Target, an Apea-like HEPN domain-containing protein from Novosphingobium: MDLQAISNQEALDGIELLLARSDFLDAFADLETAVLRVLRSCGTVPKGEPFSQRVKALKTAEKTTLIAKSNHAQRDQIADEIMALLQIRADIVHSRMSIRTIDGKLAAFFLNVQETGALFPACRILNHSELKQLSSMVTRLTERISALNRVNPASSPRPPSLGGAGVP

Starting binder, a nanobody: QVQLQESGGGLVQAGGSLRLSCAASGSISSLGNTGWYRQAPGKEREFVAAIIVLDKTNYADSVKGRFTISRDNAKNTVYLQMNSLKPEDTAVYYCAVRSPWDYNTIYWGQGTQVTVSS

In silico complex, binder last:
């Protein structure tokens, strides 16, 4: 018996975990684009700063007052939710991934070197279903932040009306 | 800034139950890491329970099966249901939230006393 061997099914399940990680990162790139569009529609000109600073600008930019005042609390909560997911994204991108079986299912272990050990659990443990749920949460945030920008239809970006259309 | 207010502590007999609440001003309900810690007299502060993304939970071995952490995102509140309390659970219980904006910043509540009499 080869103690280092991985069964063919475990190897396929591990590949599916990697693909789910990639899908999460792609969904996050779409969110980054949506945040940039909101900032520009509010007259804020990002200057090549990191995404975390662009999310901060949603809460403090001079021109975000063009978003209706009644939506400012929701905007701020969306920004906080984005930042929480950005921390998860950072752990996924910058951590060594280890694959272990938990309760009969493969899970990805991301060693979170930014966590100080005893105060919080230092390791993020995510299975395939959880990675897919995170992707859905990111997609919903993209929809939510874009919807706040639609207070005035003439000033709001519109999603493409045709599926599969090429983008520039 | 996040401000945390714990409540629900008190005196209870061994085997009894208490429910702690931690209400936040700010966005701790927005996928952040939130937890409960405790400190007994003469001991170091120790981890009790945490709730993180997707409402995943983690517990210290000493409380597994007896304590349940949960949250209500609409009320921006995290709860710790403590059942089958033992005298060794006597401590000041603190709510803690990791900042979504600064990974190295943890906000602490002022603490609530739990006393379990035998």
């Amino acid at each position: 018996m080869d103690l280092q061997a991985i069964s063919n099914q475990e190897a396929l399940d591990g590949i599916e975990l990697l693909l789910a990680r990639s899908d999460f990162l792609d969904a996050f790139a779409d969110l980054e684009t949506a945040v940039l569009r909101v900032l520009r529609s509010c007259g804020t000109v990002p200057k090549g700063e990191p995404f975390s600073q662009r999310v901060k600008a949603l809460k403090t930019a001079e021109k975000t007052t063009l978003i209706a005042k009644s939506n400012h609390a929701q905007r701020d909560q969306i920004a906080d939710e984005i930042m929480a997911l950005l921390q998860i994204r950072a752990d996924i991108v910058h951590s060594r991934m280890s694959i272990r079986t938990i309760d009969g299912k493969l899970a990805a272990f991301f060693l979170n070197v930014q966590e100080t050990g005893a105060l919080f659990p230092a390791c993020r443990i995510l299975n395939h279903s959880e990675l897919k749920q995170l992707s859905s949460m990111v997609t919903r945030l993209t929809e939510r932040i874009s919807a706040l920008n639609r207070v005035n239809p003439a000033s709001s970006p519109r999603p493409p009306s045709l599926g599969g259309a090429g983008v520039p | 800034q996040v401000q945390l207010q714990e409540s629900g502590g008190g005196l209870v007999q061994a085997g009894g139950s208490l429910r702690l609440s931690c209400a936040a001003s700010g966005s701790i309900s927005s996928l952040g890491n939130t937890g409960w810690y405790r400190q007994a007299p003469g001991k170091e502060r120790e981890f009790v329970a945490a709730i993180i993304v997707l409402d995943k939970t983690n517990y210290a071995d000493s409380v597994k099966g007896r304590f349940t952490i949960s949250r209500d995102n609409a009320k921006n509140t995290v709860y710790l249901q403590m059942n089958s309390l033992k005298p060794e659970d006597t401590a000041v219980y603190y709510c803690a939230v990791r900042s979504p904006w600064d990974y190295n910043t943890i906000y602490w509540g002022q603490g609530t006393q739990v006393t379990v009499s035998s």

The site spans several target helices, strand residues including R124 to L126, and a loop carrying L119. It mixes nonpolar side chains such as M83, I88 and L134 with charged ones such as D80, D91 and E130.

The verdicts here, like the structures, come from computation rather than measurement. Numbering is sequential along each chain, not by an antibody scheme. Every change is to the binder, and each mutant is made from and compared with the current lead, initially the starting nanobody.

## Mutant 1

What does S30G+A50V+R98F do, with a change in each CDR loop?

Prediction: It is expected to be damaging. CDR1 gains a flexible glycine, CDR2 a larger nonpolar side chain, and CDR3 a ring in place of a positive charge. Neither the start nor the mutant docks convincingly, so contacts cannot explain the decline.

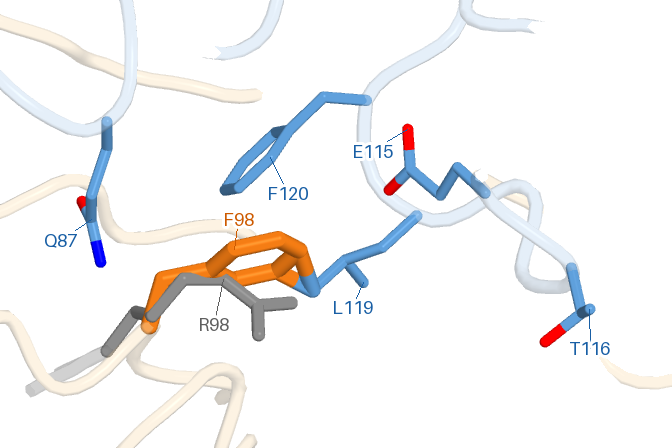
R98F near target Q87, E115 and L119, with the old side chain gray, the new one orange and target residues blue. These views use one predicted model apiece and draw its polar contacts as dashes; only those that persist from model to model count as bonds in the text.

## Mutant 2

How does S30L+W101L+I106P fare?

Prediction: These changes are predicted to be damaging. CDR1 becomes more hydrophobic, while CDR3 loses a large ring and gains a backbone-constraining proline. With no reliable placement before or after, the cause remains open.

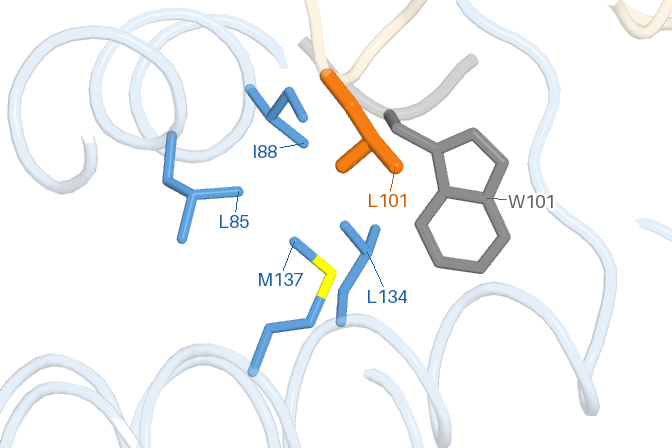
W101L near target L85, I88, L134 and M137, with the old binder laid onto the new pose.

## Mutant 3

What if only CDR3 changes, with R98K+W101R?

Prediction: The pair comes out as damaging, and the start remains the current lead. Position 98 keeps its charge and position 101 becomes positive, but the binding geometry is too uncertain to interpret.

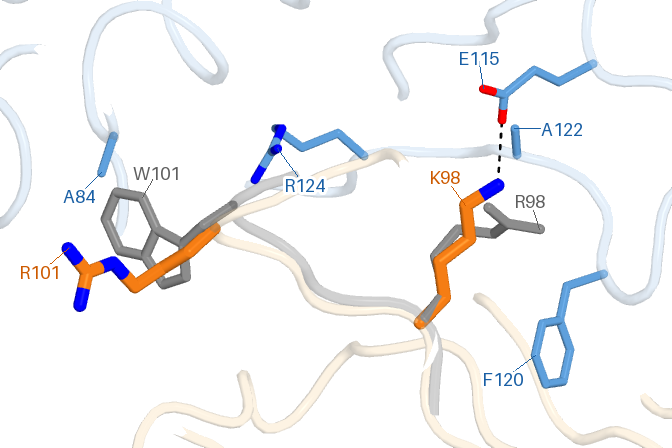
W101R and R98K near target E115, F120 and R124, with the old binder laid onto the new pose.

## Mutant 4

What follows from G32H+R98Q?

Prediction: The pair is predicted to be advantageous, and this mutant becomes the current lead. A credible pose emerges, with Q98 in CDR3 resting against target L119 and H32 in CDR1 just grazing target D80. Neutral glutamine may suit this pose, or replacing glycine may steady CDR1, but the two effects cannot be separated.

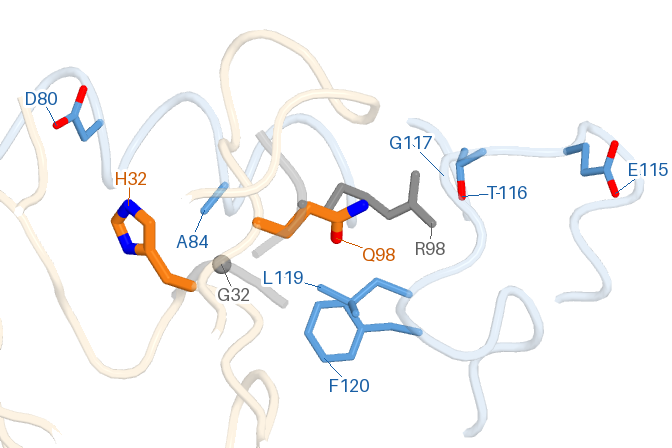
R98Q and G32H with target D80, A84, G117 and L119.

## Mutant 5

How do the aromatic rings of S27Y+V53W+L54Y affect the design?

Prediction: They are expected to be severely damaging. In the current lead, S27 in CDR1 hydrogen-bonds to target Q77. In CDR2, V53 meets target I88, and L54 nestles among target E130, Q133, L134 and M137. The mutant has no dependable pose, perhaps because the rings are too bulky for these spaces.

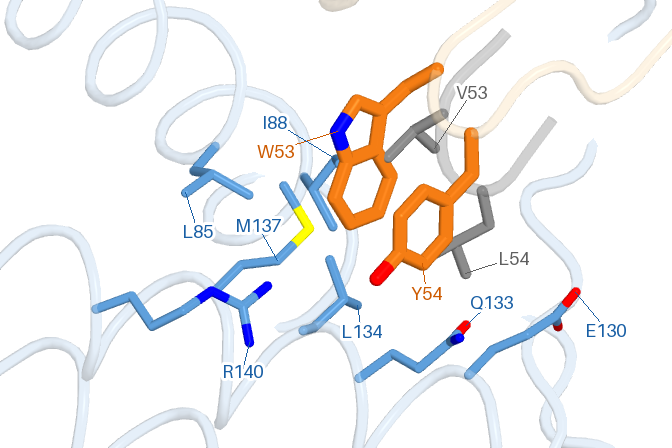
L54Y and V53W with target I88, Q133, L134 and M137.

## Mutant 6

What happens with two isoleucines, N58I+W101I?

Prediction: The result is strongly damaging. N58 in CDR2 only brushes target P121, but W101 in CDR3 lies against target V55, K56, K59, A79 and M83 and hydrogen-bonds to D80. Isoleucine offers neither tryptophan's broad face nor its ring NH. That loss is the likelier, though unisolated, reason the docking becomes uncertain.

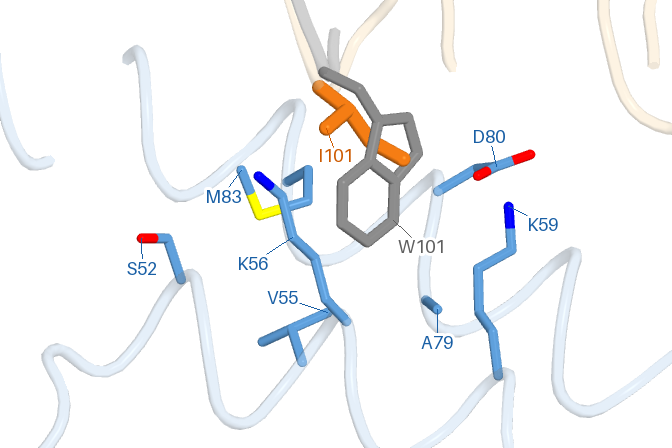
W101I among target V55, K59, D80 and M83, with the mutant laid onto the earlier pose.

## Mutant 7

Does N33E+I52F help or hurt?

Prediction: The changes are predicted to be advantageous, and both carry forward. Position 33 in CDR1 and position 52 in CDR2 still touch target F120, and E33 adds a salt bridge to target R124. Framework Y37 and F47 now reach target F120 and P121, respectively, and binder Y103 reaches target G117. Charge pairing and aromatic packing may both contribute.

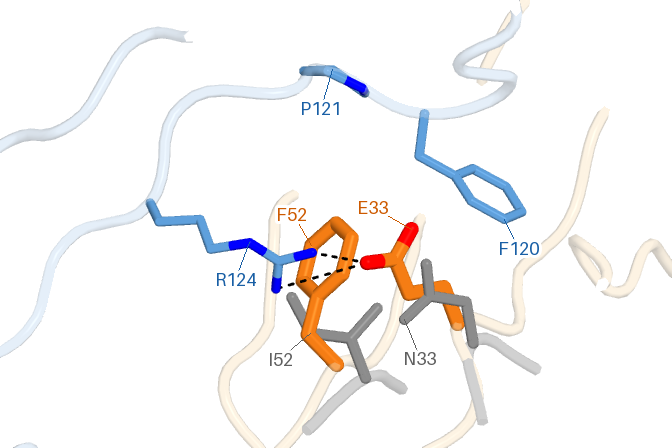
N33E and I52F beside target F120, P121 and R124.

## Mutant 8

What comes of the smaller side chains in L31G+H32P+Y103V?

Prediction: Together they are damaging. In CDR1, L31 covers target E81, A84, L85 and M137, whereas G31 only skims A84, as does the proline replacing the unengaged H32. In CDR3, V103 keeps target Q87 but loses E115, G117 and A118. New contacts, binder A96 with target L119 and the binder's S99 backbone with target Q87, apparently fail to compensate.

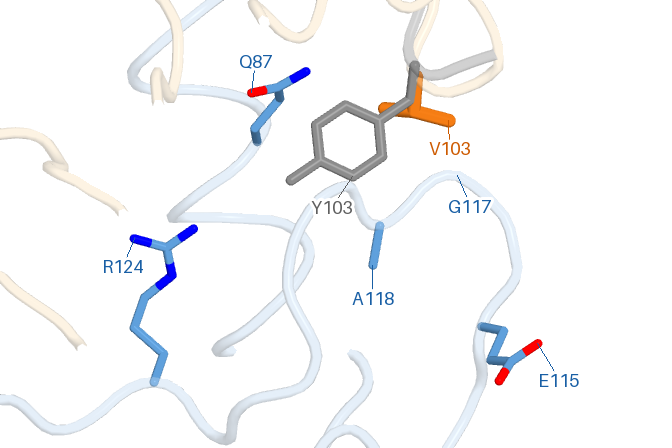
Y103V with target Q87, E115, G117 and A118.

## Mutant 9

How does the design respond to S29T+G35L+L54I?

Prediction: The combination is expected to be highly damaging. In CDR1, S29 has no lasting target contact and G35 lightly touches target F120, while L54 in CDR2 sits against target E130, Q133 and L134. The mutant cannot be placed reliably. Crowding at 35 or altered branching at 54 could be responsible.

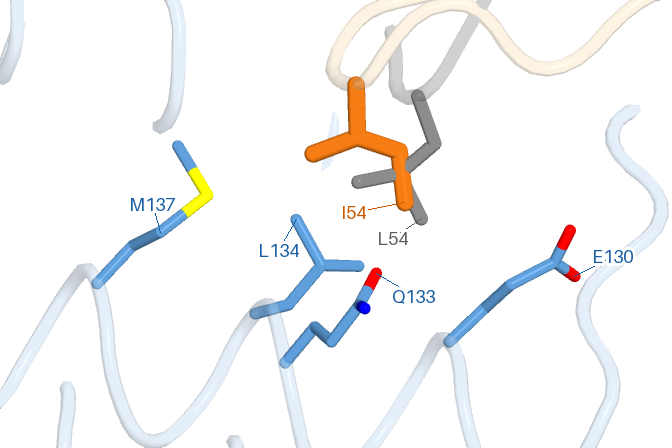
L54I beside target E130, Q133, L134 and M137.

## Mutant 10

What is the effect of H32N+K56I+Q98R?

Prediction: This set is predicted to be strongly advantageous, and the mutant takes over as the current lead. In CDR2, K56 had a salt bridge to target E130 and a hydrogen bond to the target's I125 backbone. I56 instead presses against target L126, E130 and L134. The pose shifts: binder F52 moves from target F120 to I88 and R124, and binder L31 leaves target L85 and M137 and gains D80.

Position 32 still has no steady partner. The restored R98 gives up glutamine's hydrogen bonds to the backbone of target G117 and L119 and sits near the similarly charged target R124. Nonpolar packing by I56 is thus a plausible source of the gain, although no mutant tests it alone.

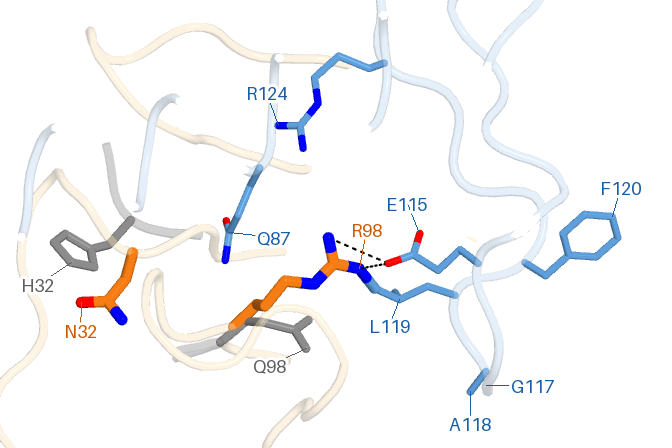
Q98R and H32N with target Q87, G117, L119 and R124.

## Mutant 11

Where does L31Y+Y103H leave the design?

Prediction: The pair is severely damaging. Y31 hydrogen-bonds to target E81 but loses leucine's contact with D80 and A84. H103 stays against target Q87 but trades a hydrogen bond with D91 for one with E115. New hydrogen bonds, it seems, need not repay the contacts they displace.

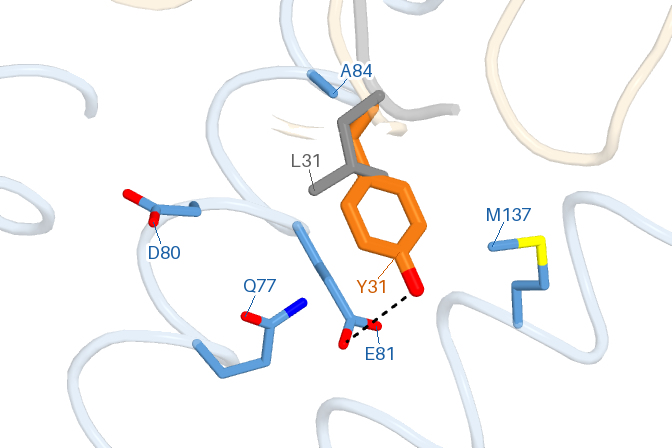
L31Y near target D80, E81 and A84.

## Mutant 12

What about L31G+N58K+Y103R, which adds positive charge?

Prediction: A strongly damaging effect is expected. K58 keeps asparagine's bond to the target's I125 backbone and pairs with target E130, while R103 forms a salt bridge to target D91. However, G31 retains only a glancing contact with target A84, and binder F52, I56 and P100 lose target R124, L126 and M83, respectively. The lost packing may outweigh the salt bridges.

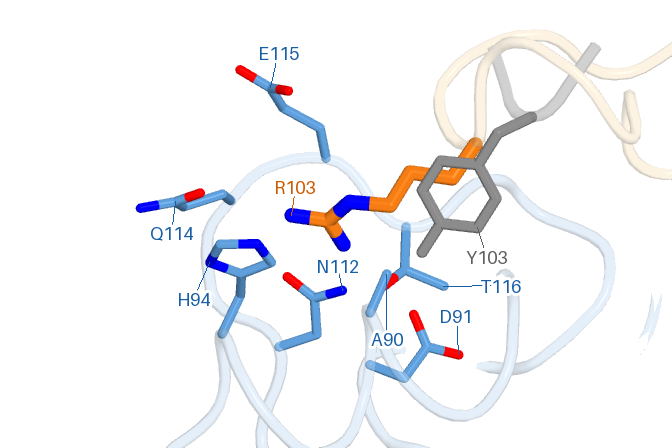
Y103R near target D91, H94 and E115.

## Mutant 13

How does T34M+S99N compare with the current lead?

Prediction: The pair is predicted to be tolerated, making little difference, and is not carried forward. Position 34 in CDR1 has no consistent target contact in either form. Position 99 in CDR3 hydrogen-bonds to target Q87 through its backbone, which probably explains why the bond survives a new side chain.

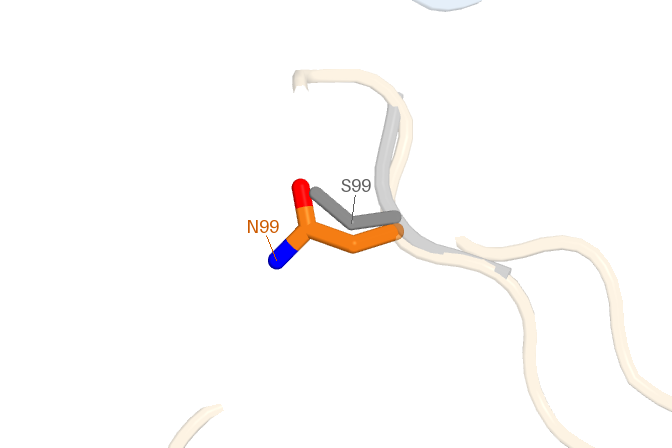
S99N, with no target residue close enough to be drawn.

## Mutant 14

What do the nonpolar swaps F52L+L54I do in CDR2?

Prediction: They come out as highly damaging. F52 spans target I88, R124 and L126, whereas L52 scarcely reaches R124. I54 keeps target Q133 and L134 but loses M137. Shape and reach appear to matter here beyond hydrophobicity alone.

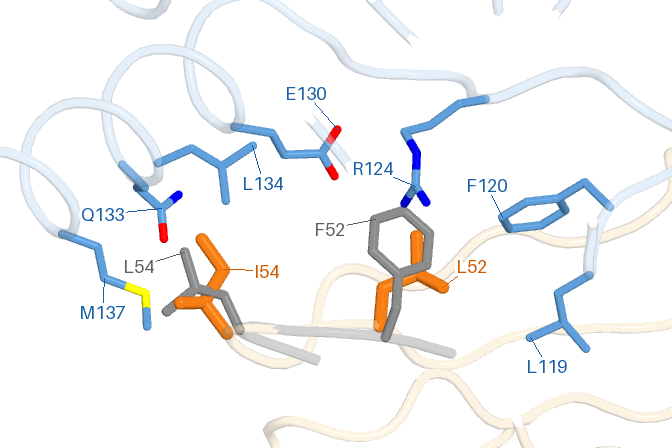
L54I and F52L with target R124, Q133, L134 and M137.

## Mutant 15

What results from Y59N+R98K?

Prediction: The changes are tolerated, leaving the design about level, and the current lead stays. In CDR2, position 59 loses only a faint contact with target I125. K98 forms a salt bridge to target E115 where R98 sat near target R124. That looks more favorable, so the contacts do not explain the absence of a gain.

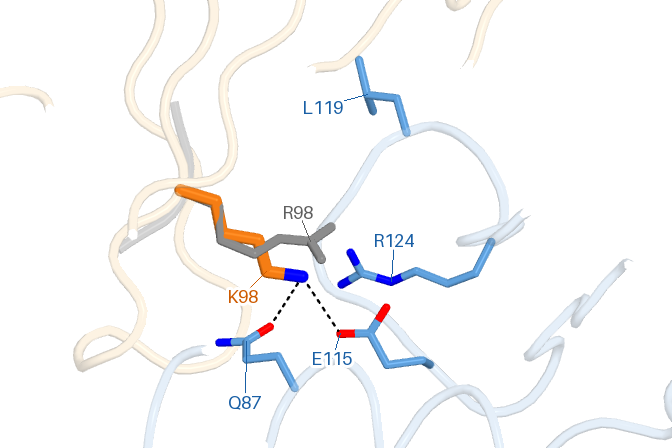
R98K with target Q87, E115, L119 and R124.

## Mutant 16

How does L31V+E33W play out in CDR1?

Prediction: It is predicted to be severely damaging. Valine is shorter than the leucine lying against target D80, E81 and A84, and tryptophan cannot reproduce E33's salt bridge to target R124. Either change might explain why no trustworthy pose remains.

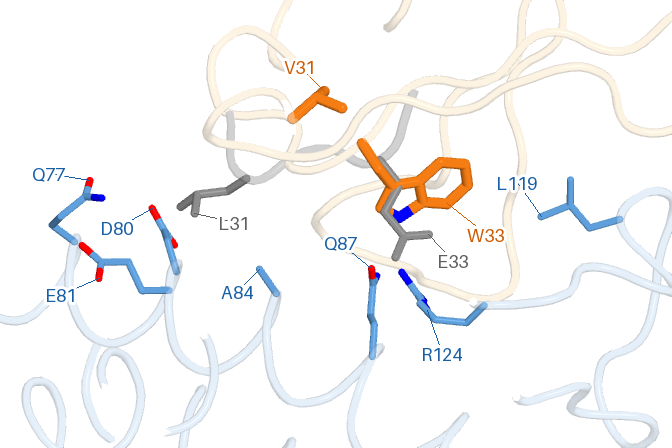
L31V and E33W near target E81, A84 and R124, with the mutant laid onto the earlier pose.

## Mutant 17

What does L31Y+L54N+P100R bring?

Prediction: The expected effect is strongly damaging. P100 in CDR3 fits against target M83 and A84, its backbone hydrogen-bonded to Q87, and arginine is much longer and more flexible. Meanwhile, position 31 grows bulkier and position 54 turns polar where leucine met target L134 and M137. Any of these could account for the loss of a clear binding mode.

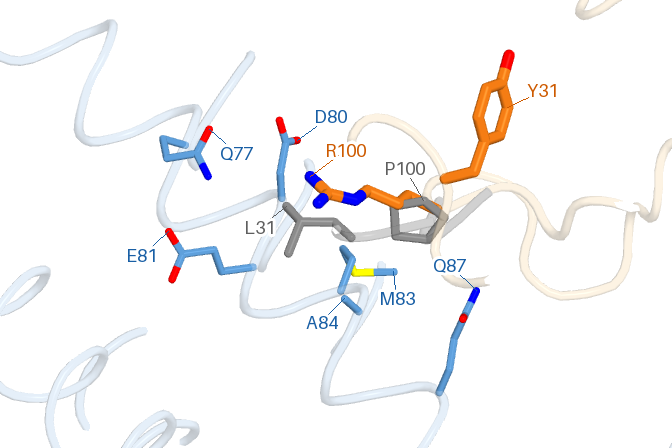
P100R and L31Y near target D80, M83, A84 and Q87, with the mutant laid onto the earlier pose.

## What the target favors

The best design is mutant 10, predicted to be far better than the start, with a confidently modelled interface. Because position 98 returns to arginine, its net changes are G32N+N33E+I52F+K56I.

Final sequence: QVQLQESGGGLVQAGGSLRLSCAASGSISSLNETGWYRQAPGKEREFVAAIFVLDITNYADSVKGRFTISRDNAKNTVYLQMNSLKPEDTAVYYCAVRSPWDYNTIYWGQGTQVTVSS

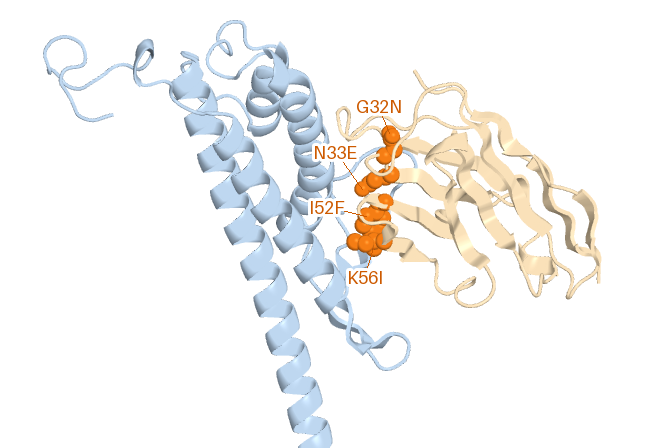
The whole final complex, with the target pale blue, the binder pale orange and side chains that differ from the start as orange spheres.

The predictions favor a nonpolar CDR2 with specific shapes: an aromatic F52 against target I88, R124 and L126, and aliphatic V53, L54 and I56 over the patch formed by target L126, L134 and M137. In CDR1, they favor leucine at 31 beside target A84 and an acidic residue at 33 facing target R124.

In CDR3, the models favor a broad W101 hydrogen-bonded to target D80, a compact P100 against target M83 and A84, and Y103 reaching target D91. The backbone at binder positions 99 and 100 holds target Q87, while binder Y37, I106 and W108 gather around target L119. Binder positions 34, 59, 98 and 99 appear to allow some variation.

The predictions argue against shrinking or enlarging L31, replacing W101 or Y103, reshaping positions 52 to 54, or giving up close packing for extra polar bonds. Since every mutant combines changes, these preferences are inferences about individual positions, and real binding remains untested.